The target was a ketosteroid isomerase homolog from Alphaproteobacteria.

Target sequence: MFEEKKKVAMRGAASALALGVLVAGSAQADDGGAAGVSMVSSAFYAALNDMLAGTPVSNEIAPLWLDADGVTAQHPIGGRDIGLNTLAGAFDGVASLAEGGEIALQDQAIAIFGDTAVETGVETGQATLAGKEIALEYRVTNVYTRTEDGWRMVHHHTDLSAPIIDLLASLHQ

Starting minibinder: MTRKEVNLILYLKFKELKELIQRSGLKDPKDRKRARKIAREILKILEDNGVDDPYAKFQRKVSKEVLA

A model of the two together, with the target as the first chain:
């Protein structure tokens, strides 16, 4: 079972009675299936909800991602961030605008192709950004890779959000 | 302006700066000229408004690198 080493008391399942080891842990470990992807996804969306409350979240976001130069995020306002420090910092940029909101992933689907997982769905909710209330509704794709410590995000991409883009364009003039 | 309005202006300018850097590493002289102008604007806004949120440090670092 998951293991990592030291955490989980545990589950009620006997999934593999493989020789458990060391592990002690557990735990976590290793969940190489869709449930493991869903756990990382849930932590990502929890961080996005903290972001919409105005909290800087780069420290919540960064551990969910692979620490590699090629990771990317493409946002509802457009633009692309390449590399973990840049993309995690971009969520702090959004937090600096945010004054409340809620976001959830609807219609979640997770497909696993070897060591890659692809998650799709629709991000829905609402936010107040720079004093304006905005509805959130746009498709998303999140991509994960398997590592020895579990799944890590490598890519996040949404549709462009016309309400967000229009807000920002009206203020830029 | 409110702090959120200042933060929005910084967000938009920094988004453009990142896009210019990503296009060619600033090898195109027109992109480099625009990026340096934006970097100076970002630094001035950060200083004039005393912006110290966690993202401001990163914006300052990148803007100074563009001007170096």
């Amino acid at each position: 079972m998951f293991e990592e080493k030291k955490k989980v008391a545990m589950r009620g399942a006997a999934s593999a009675l493989a020789l458990g080891v060391l592990v002690a842990g557990s735990a976590q470990a290793d969940d190489g299936g869709a449930a493991g992807v869903s756990m990382v996804s849930s932590a990502f969306y929890a961080a996005l909800n903290d972001m919409l409350a105005g909290t800087p979240v780069s420290n919540e976001i960064a551990p969910l991602w692979l620490d590699a130069d090629g990771v990317t995020a493409q946002h509802p306002i457009g633009g692309r961030d390449i590399g973990l420090n840049t993309l995690a910092g971009a969520f702090d940029g959004v937090a600096s605008l945010a004054e409340g909101g809620e976001i959830a992933l609807q219609d979640q689907a997770i497909a696993i192709f070897g060591d890659t997982a692809v998650e799709t769905g629709v991000e829905t909710g609402q936010a107040t950004l720079a004093g304006k209330e905005i509805a959130l509704e746009y498709r998303v794709t999140n991509v994960y890779t398997r590592t020895e410590d579990g799944w890590r995000m490598v890519h996040h991409h949404t549709d462009l959000s016309a309400p967000i883009i229009d807000l920002l364009a009206s203020l830029h003039q | 302006m409110t702090r959120k309005e200042v933060n929005l202006i910084l967000y938009l300018k920094f988004k453009e700066l990142k896009e210019l850097i990503q296009r060619s590493g600033l090898k195109d002289p027109k992109d480099r000229k625009r990026a340096r102008k934006i970097a100076r604007e970002i630094l001035k806004i950060l200083e004039d408004n005393g912006v110290d949120d966690p993202y401001a440090k990163f914006q300052r670092k990148v803007s100074k690198e563009v001007l170096a």

All structures and outcomes described here were model predictions, and none was measured in an experiment.

The first mutant was L12M+P54V+F58H. Binder Leu12, in helix 1, lay against target Leu168 and His172, while Pro54 and Phe58, in helix 3, met target Pro56 and Thr86. This mutant was predicted to perform far worse than the parent sequence, here the starting design. It could not be placed reliably on the target, and with both helices altered, no single mutation could be blamed.

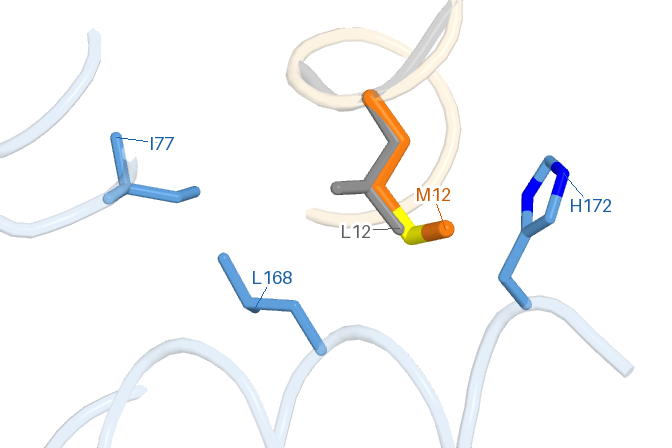
L12M, overlaid on the parent's pose near target Ile77, Leu168 and His172, with the old side chain gray, the new one orange and target residues blue. Throughout, dashed lines are the polar contacts of just the one model drawn; the text follows the consensus of the predictions, so the two can differ.

L8S changed a helix 1 leucine that nestled among target Leu97, Leu168 and Leu171. In the prediction it fell far short of the parent sequence. No dependable binding mode emerged, probably because a small, polar serine could not fill that hydrophobic patch.

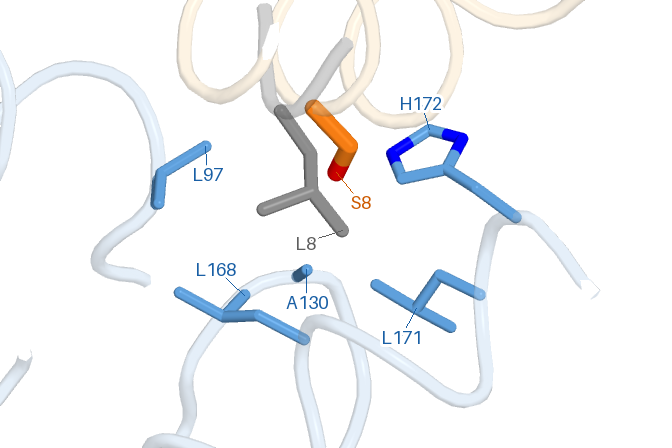
L8S with target Leu97, Ala130, Leu168, Leu171 and His172.

In Y11E+E19M+D53N, the old helix 1 Tyr11 rested on target Ile77, Gly93 and Leu97, whereas binder Glu19 and Asp53 only grazed target Gly79 and Ser96. Following these mutations, the complex showed severely impaired binding in the model. Its arrangement was uncertain. I suspected the carboxylate at position 11, costly to bury against nonpolar residues, although that change was not isolated.

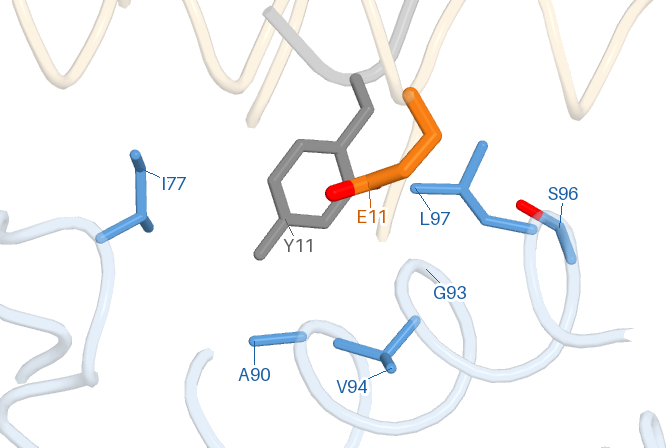
Y11E with target Ile77, Ala90, Gly93, Val94, Ser96 and Leu97.

Y11F removed only the hydroxyl from that same tyrosine. The mutant seemed, by prediction, to bind more strongly than the parent sequence, and it became the new parent. Phe11 kept the old contacts and added target Val94 and Leu168. Nearby, binder Leu12 reached target Leu171, while binder Leu8 left Leu168 and Lys4 lost its Leu97 contact and its hydrogen bond to the Ser96 backbone. Without a hydroxyl to desolvate, the ring presumably settled more comfortably into its greasy site.

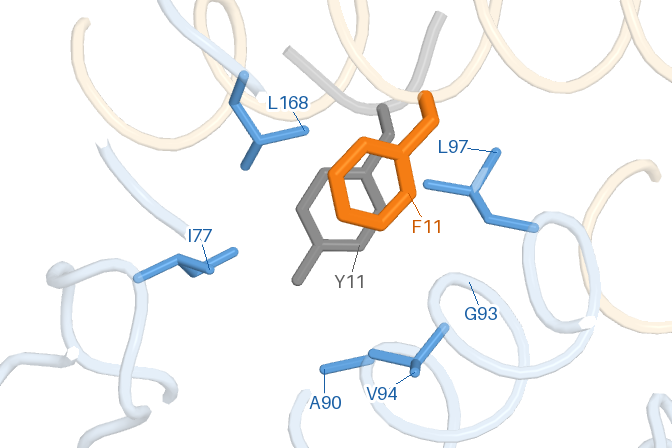
Y11F with target Ile77, Ala90, Gly93, Val94, Leu97 and Leu168.

Y55N replaced the helix 3 tyrosine lying across target Asp92 and Gly93. What it produced was weaker predicted binding than the parent's. Asn55 reached only Asp92, and binder Leu12 slipped off target Leu171. A glycine leaves a flat stretch on a helix, which a ring could probably cover better than a short amide.

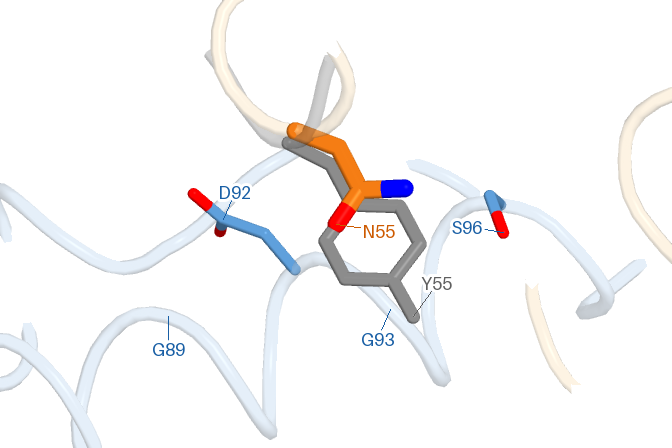
Y55N with target Gly89, Asp92, Gly93 and Ser96.

L8Y+E16R+Q22N fell entirely within helix 1. Leu8 now touched target Leu97, Ala130 and Leu171, Glu16 had no lasting partner, and Gln22 leaned on target Arg80 and hydrogen-bonded to its backbone. The mutant behaved in the model as a badly compromised binder. It found no convincing orientation. Tyrosine may have been too bulky and polar for the leucine's niche, but the other mutations could have contributed.

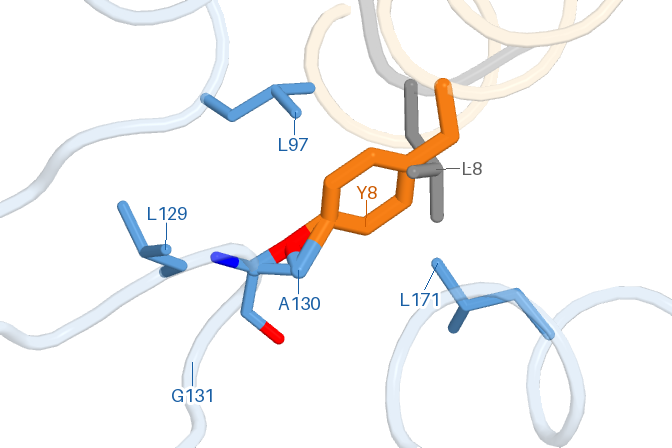
L8Y with target Leu97, Leu129, Ala130, Gly131 and Leu171.

F14H+Q22N+V51A again changed the glutamine bonded to target Arg80, along with binder Phe14 in helix 1 and Val51 in a loop, both without stable target contacts. It was predicted to perform better than the parent sequence, and all three mutations were carried forward. Asn22 preserved the backbone hydrogen bond with less packing, and His14 and Ala51 stayed off the target. Binder Leu12 lost target Leu171, and binder Phe58 lost Asn85. These contacts did not explain the gain, but Q22N now looked an unlikely culprit in the previous mutant.

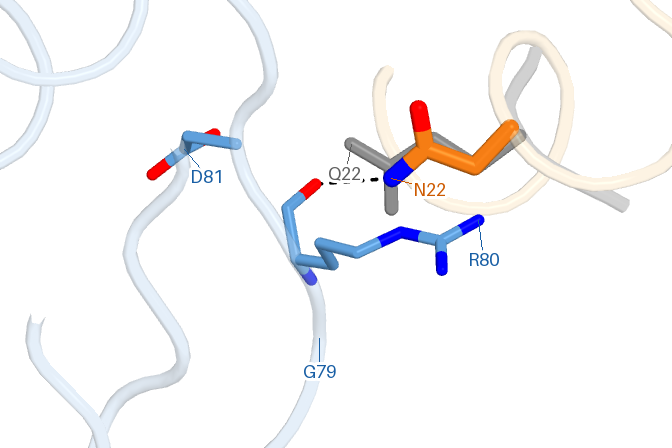
Q22N with target Gly79, Arg80 and Asp81.

L12S+F58T shrank binder Leu12, which met target Leu168 and His172, and Phe58, which covered target Thr86 and Gly89. Its computed standing roughly matched that of the parent sequence, which was kept. Ser12 merely brushed target Leu168, Leu171 and His172, and Thr58 held no consistent contact. Binder Lys4 gained target Ala130, however, and Leu8 gained Leu167 and Leu168, which may have compensated. Neither large side chain appeared indispensable.

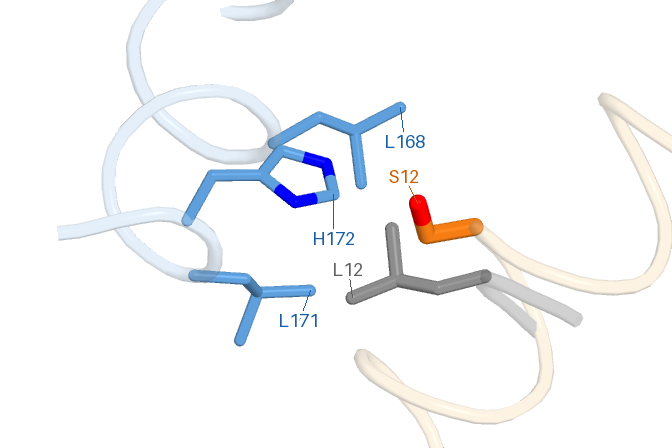
L12S with target Leu168, Leu171 and His172.

K15L+Q59L changed a helix 1 lysine resting on target Ile77 and a helix 3 glutamine with no regular partner. With these substitutions, the modelled complex showed improved binding, and the mutant became the parent sequence. Leu15 still met Ile77, Leu59 stayed clear of the target, and binder Lys4 lost its packing against target Glu99. Leucine plausibly suited an isoleucine neighbor better than a charged lysine did, though an indirect effect of Leu59 remained possible.

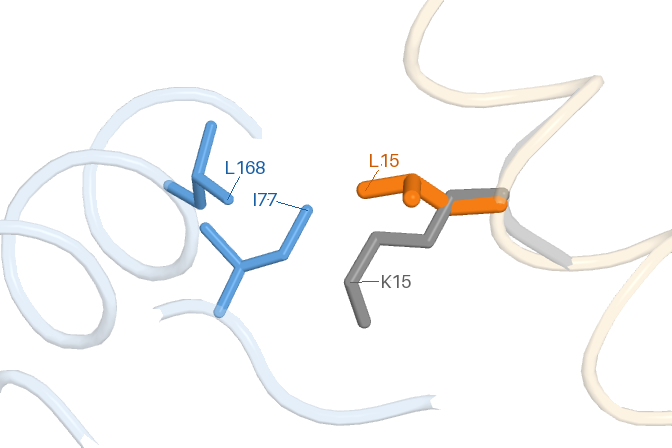
K15L with target Ile77 and Leu168.

In L12S+K61E, the old Leu12 by now touched only target His172, and Lys61 in helix 3 skimmed target Asn85. The mutant appeared, in the prediction, to bind about as strongly as the parent sequence and was not adopted. Ser12 again made only glancing contacts, Glu61 made no persistent ones, and binder Lys4 regained its packing with target Glu99. Leucine at position 12 had apparently been contributing little.

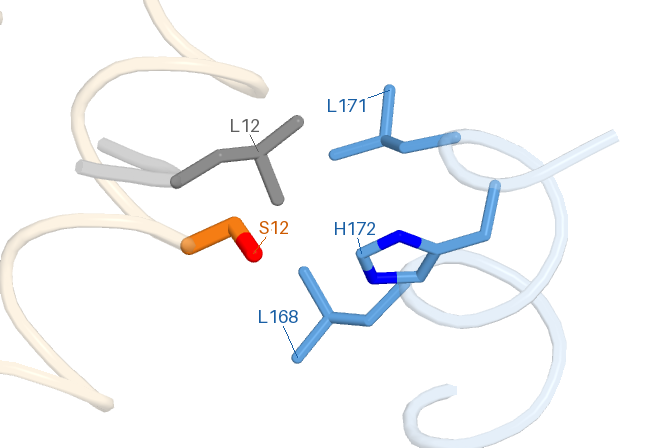
L12S with target Leu168, Leu171 and His172.

K4I+L12F+G25D removed the salt bridge from helix 1 Lys4 to target Glu99, enlarged the leucine beside target His172, and changed a binder loop glycine away from the interface. The result was tighter predicted binding, making this the new parent sequence. Ile4 lay against target Glu99 and Ala130, Phe12 spanned target Leu168, Leu171 and His172, and Asp25 remained uninvolved. Broader nonpolar coverage probably outweighed the lost ion pair, although the credit could not be divided among the mutations.

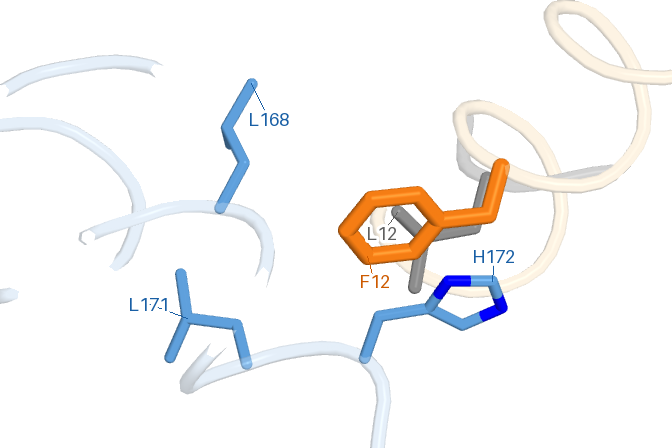
L12F with target Leu168, Leu171 and His172.

L8Q returned to the leucine among target Leu97, Ala130 and Leu171. This mutant behaved as a poorer binder than the parent in the calculation. Gln8 retained the same neighbors, and binder Tyr55 even gained target Ser96. The penalty therefore probably came from placing an amide in nonpolar surroundings. Together with the serine result, it suggested that this site needed hydrophobicity as well as volume.

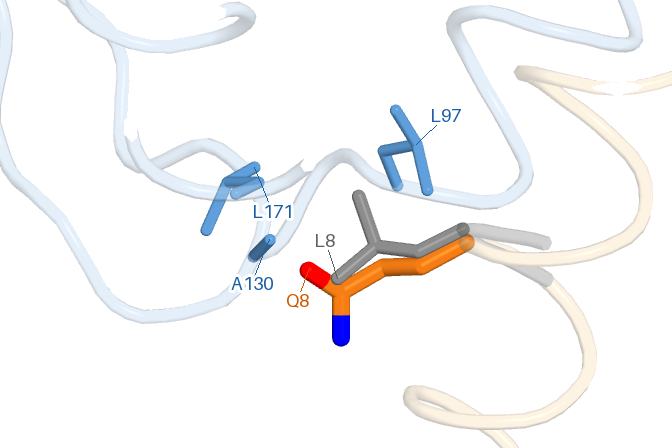
L8Q with target Leu97, Ala130 and Leu171.

N7S+K18N+F58Q altered helix 1 Asn7, hydrogen-bonded to the target's Ser96 backbone, helix 1 Lys18, salt-bridged to target Asp81, and the Phe58 ring over target Thr86 and Gly89. It was expected to perform far worse than the parent sequence. Ser7 still touched Ser96 but without the hydrogen bond, the salt bridge vanished, and Asn18 and Gln58 made only faint contacts. Binder Phe11 also lost target Ile77, while Tyr55 gained Ser96. Since Phe58 had seemed expendable earlier, the broken polar interactions were the likelier cause.

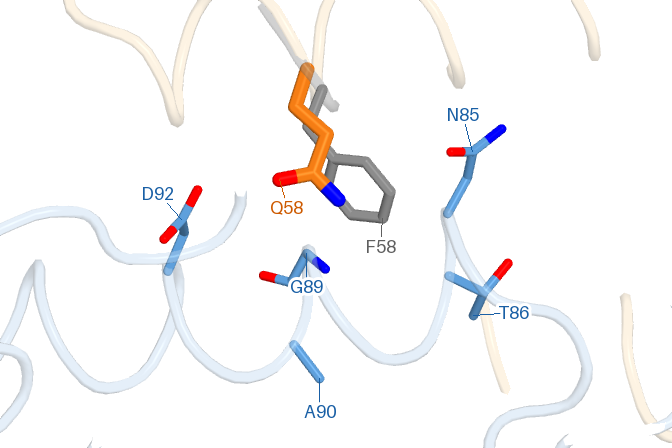
F58Q with target Asn85, Thr86, Gly89, Ala90 and Asp92.

N7E+P54N changed the asparagine bonded to target Ser96 and the helix 3 proline against target Pro56. Its predicted standing was far below that of the parent sequence. Both new residues stayed beside the old partners, but the hydrogen bond disappeared. Asparagine can donate to a backbone carbonyl and charged glutamate cannot, which might account for the drop. Losing the proline could also have loosened helix 3.

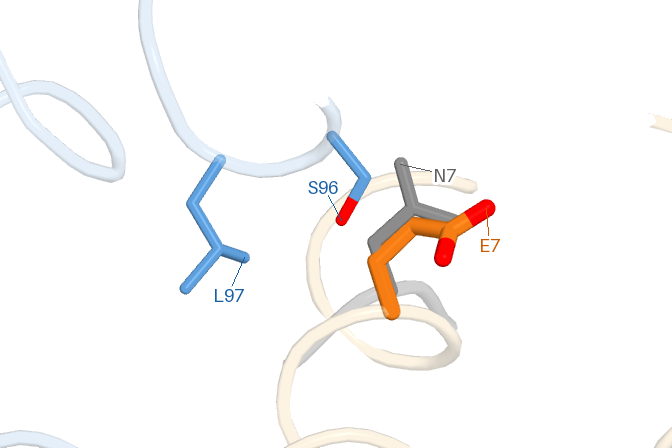
N7E with target Ser96 and Leu97.

N7M+F12W+Y55R replaced the binder's link to the Ser96 backbone, its ring against target Leu168, Leu171 and His172, and its ring over target Asp92 and Gly93. After these changes, computed binding was greatly impaired. The model could not settle on a complex. Methionine could not supply the asparagine's hydrogen bond, tryptophan might have been too large, and arginine lacked the tyrosine's ring, but these effects were inseparable.

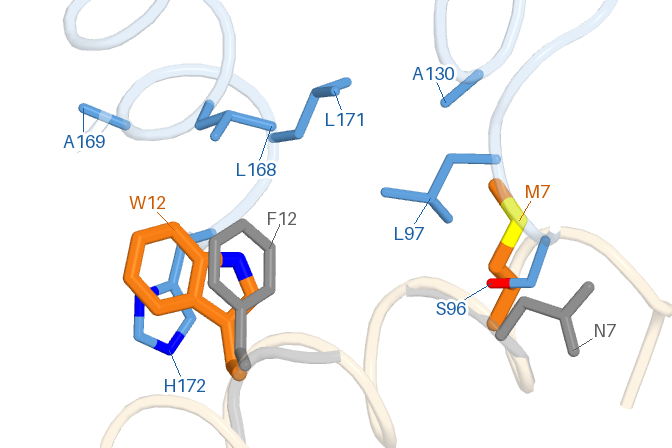
F12W and N7M, overlaid on the parent's pose near target Ser96, Leu97, Ala130, Leu168, Ala169, Leu171 and His172.

The best design overall was the one reached with K4I+L12F+G25D, which also carried Y11F, F14H+Q22N+V51A and K15L+Q59L. It was predicted to bind far better than the starting design, with a confidently modelled interface.

Final sequence: MTRIEVNLILFFKHLELKELINRSDLKDPKDRKRARKIAREILKILEDNGADDPYAKFLRKVSKEVLA

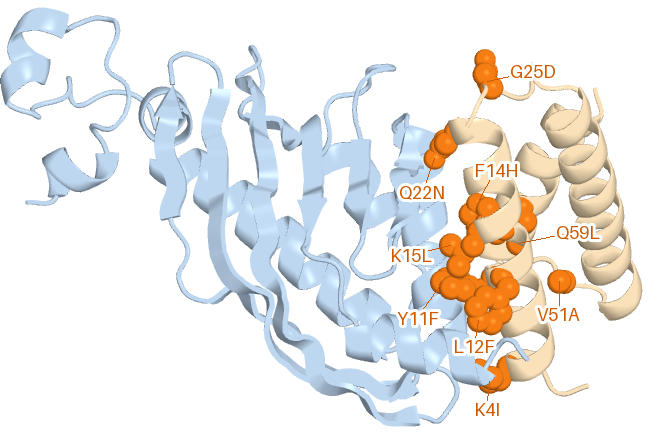
The whole final complex, with the target pale blue, the binder pale orange and side chains that differ from the start as orange spheres.

The predictions favored a hydrophobic face on binder helix 1, laid over target Ile77, Val94, Leu97, Ala130, Leu168 and Leu171. Leu8 and Phe11 had the clearest support, as polar replacements at position 8 hurt and phenylalanine bettered tyrosine at 11. Ile4, Phe12 and Leu15 extended that face, though each arrived with other mutations, and position 12 also tolerated serine.

Around this core, the model favored Asn7 bonding to the target's Ser96 backbone, Lys18 pairing with target Asp81, and an amide at 22 reaching the target's Arg80 backbone. On helix 3, Tyr55 over target Gly93 was preferred to asparagine, while position 58 seemed more permissive. The changes to avoid were polar groups in the hydrophobic core and, on evidence from combined mutations only, any replacement of binder Asn7 or Pro54.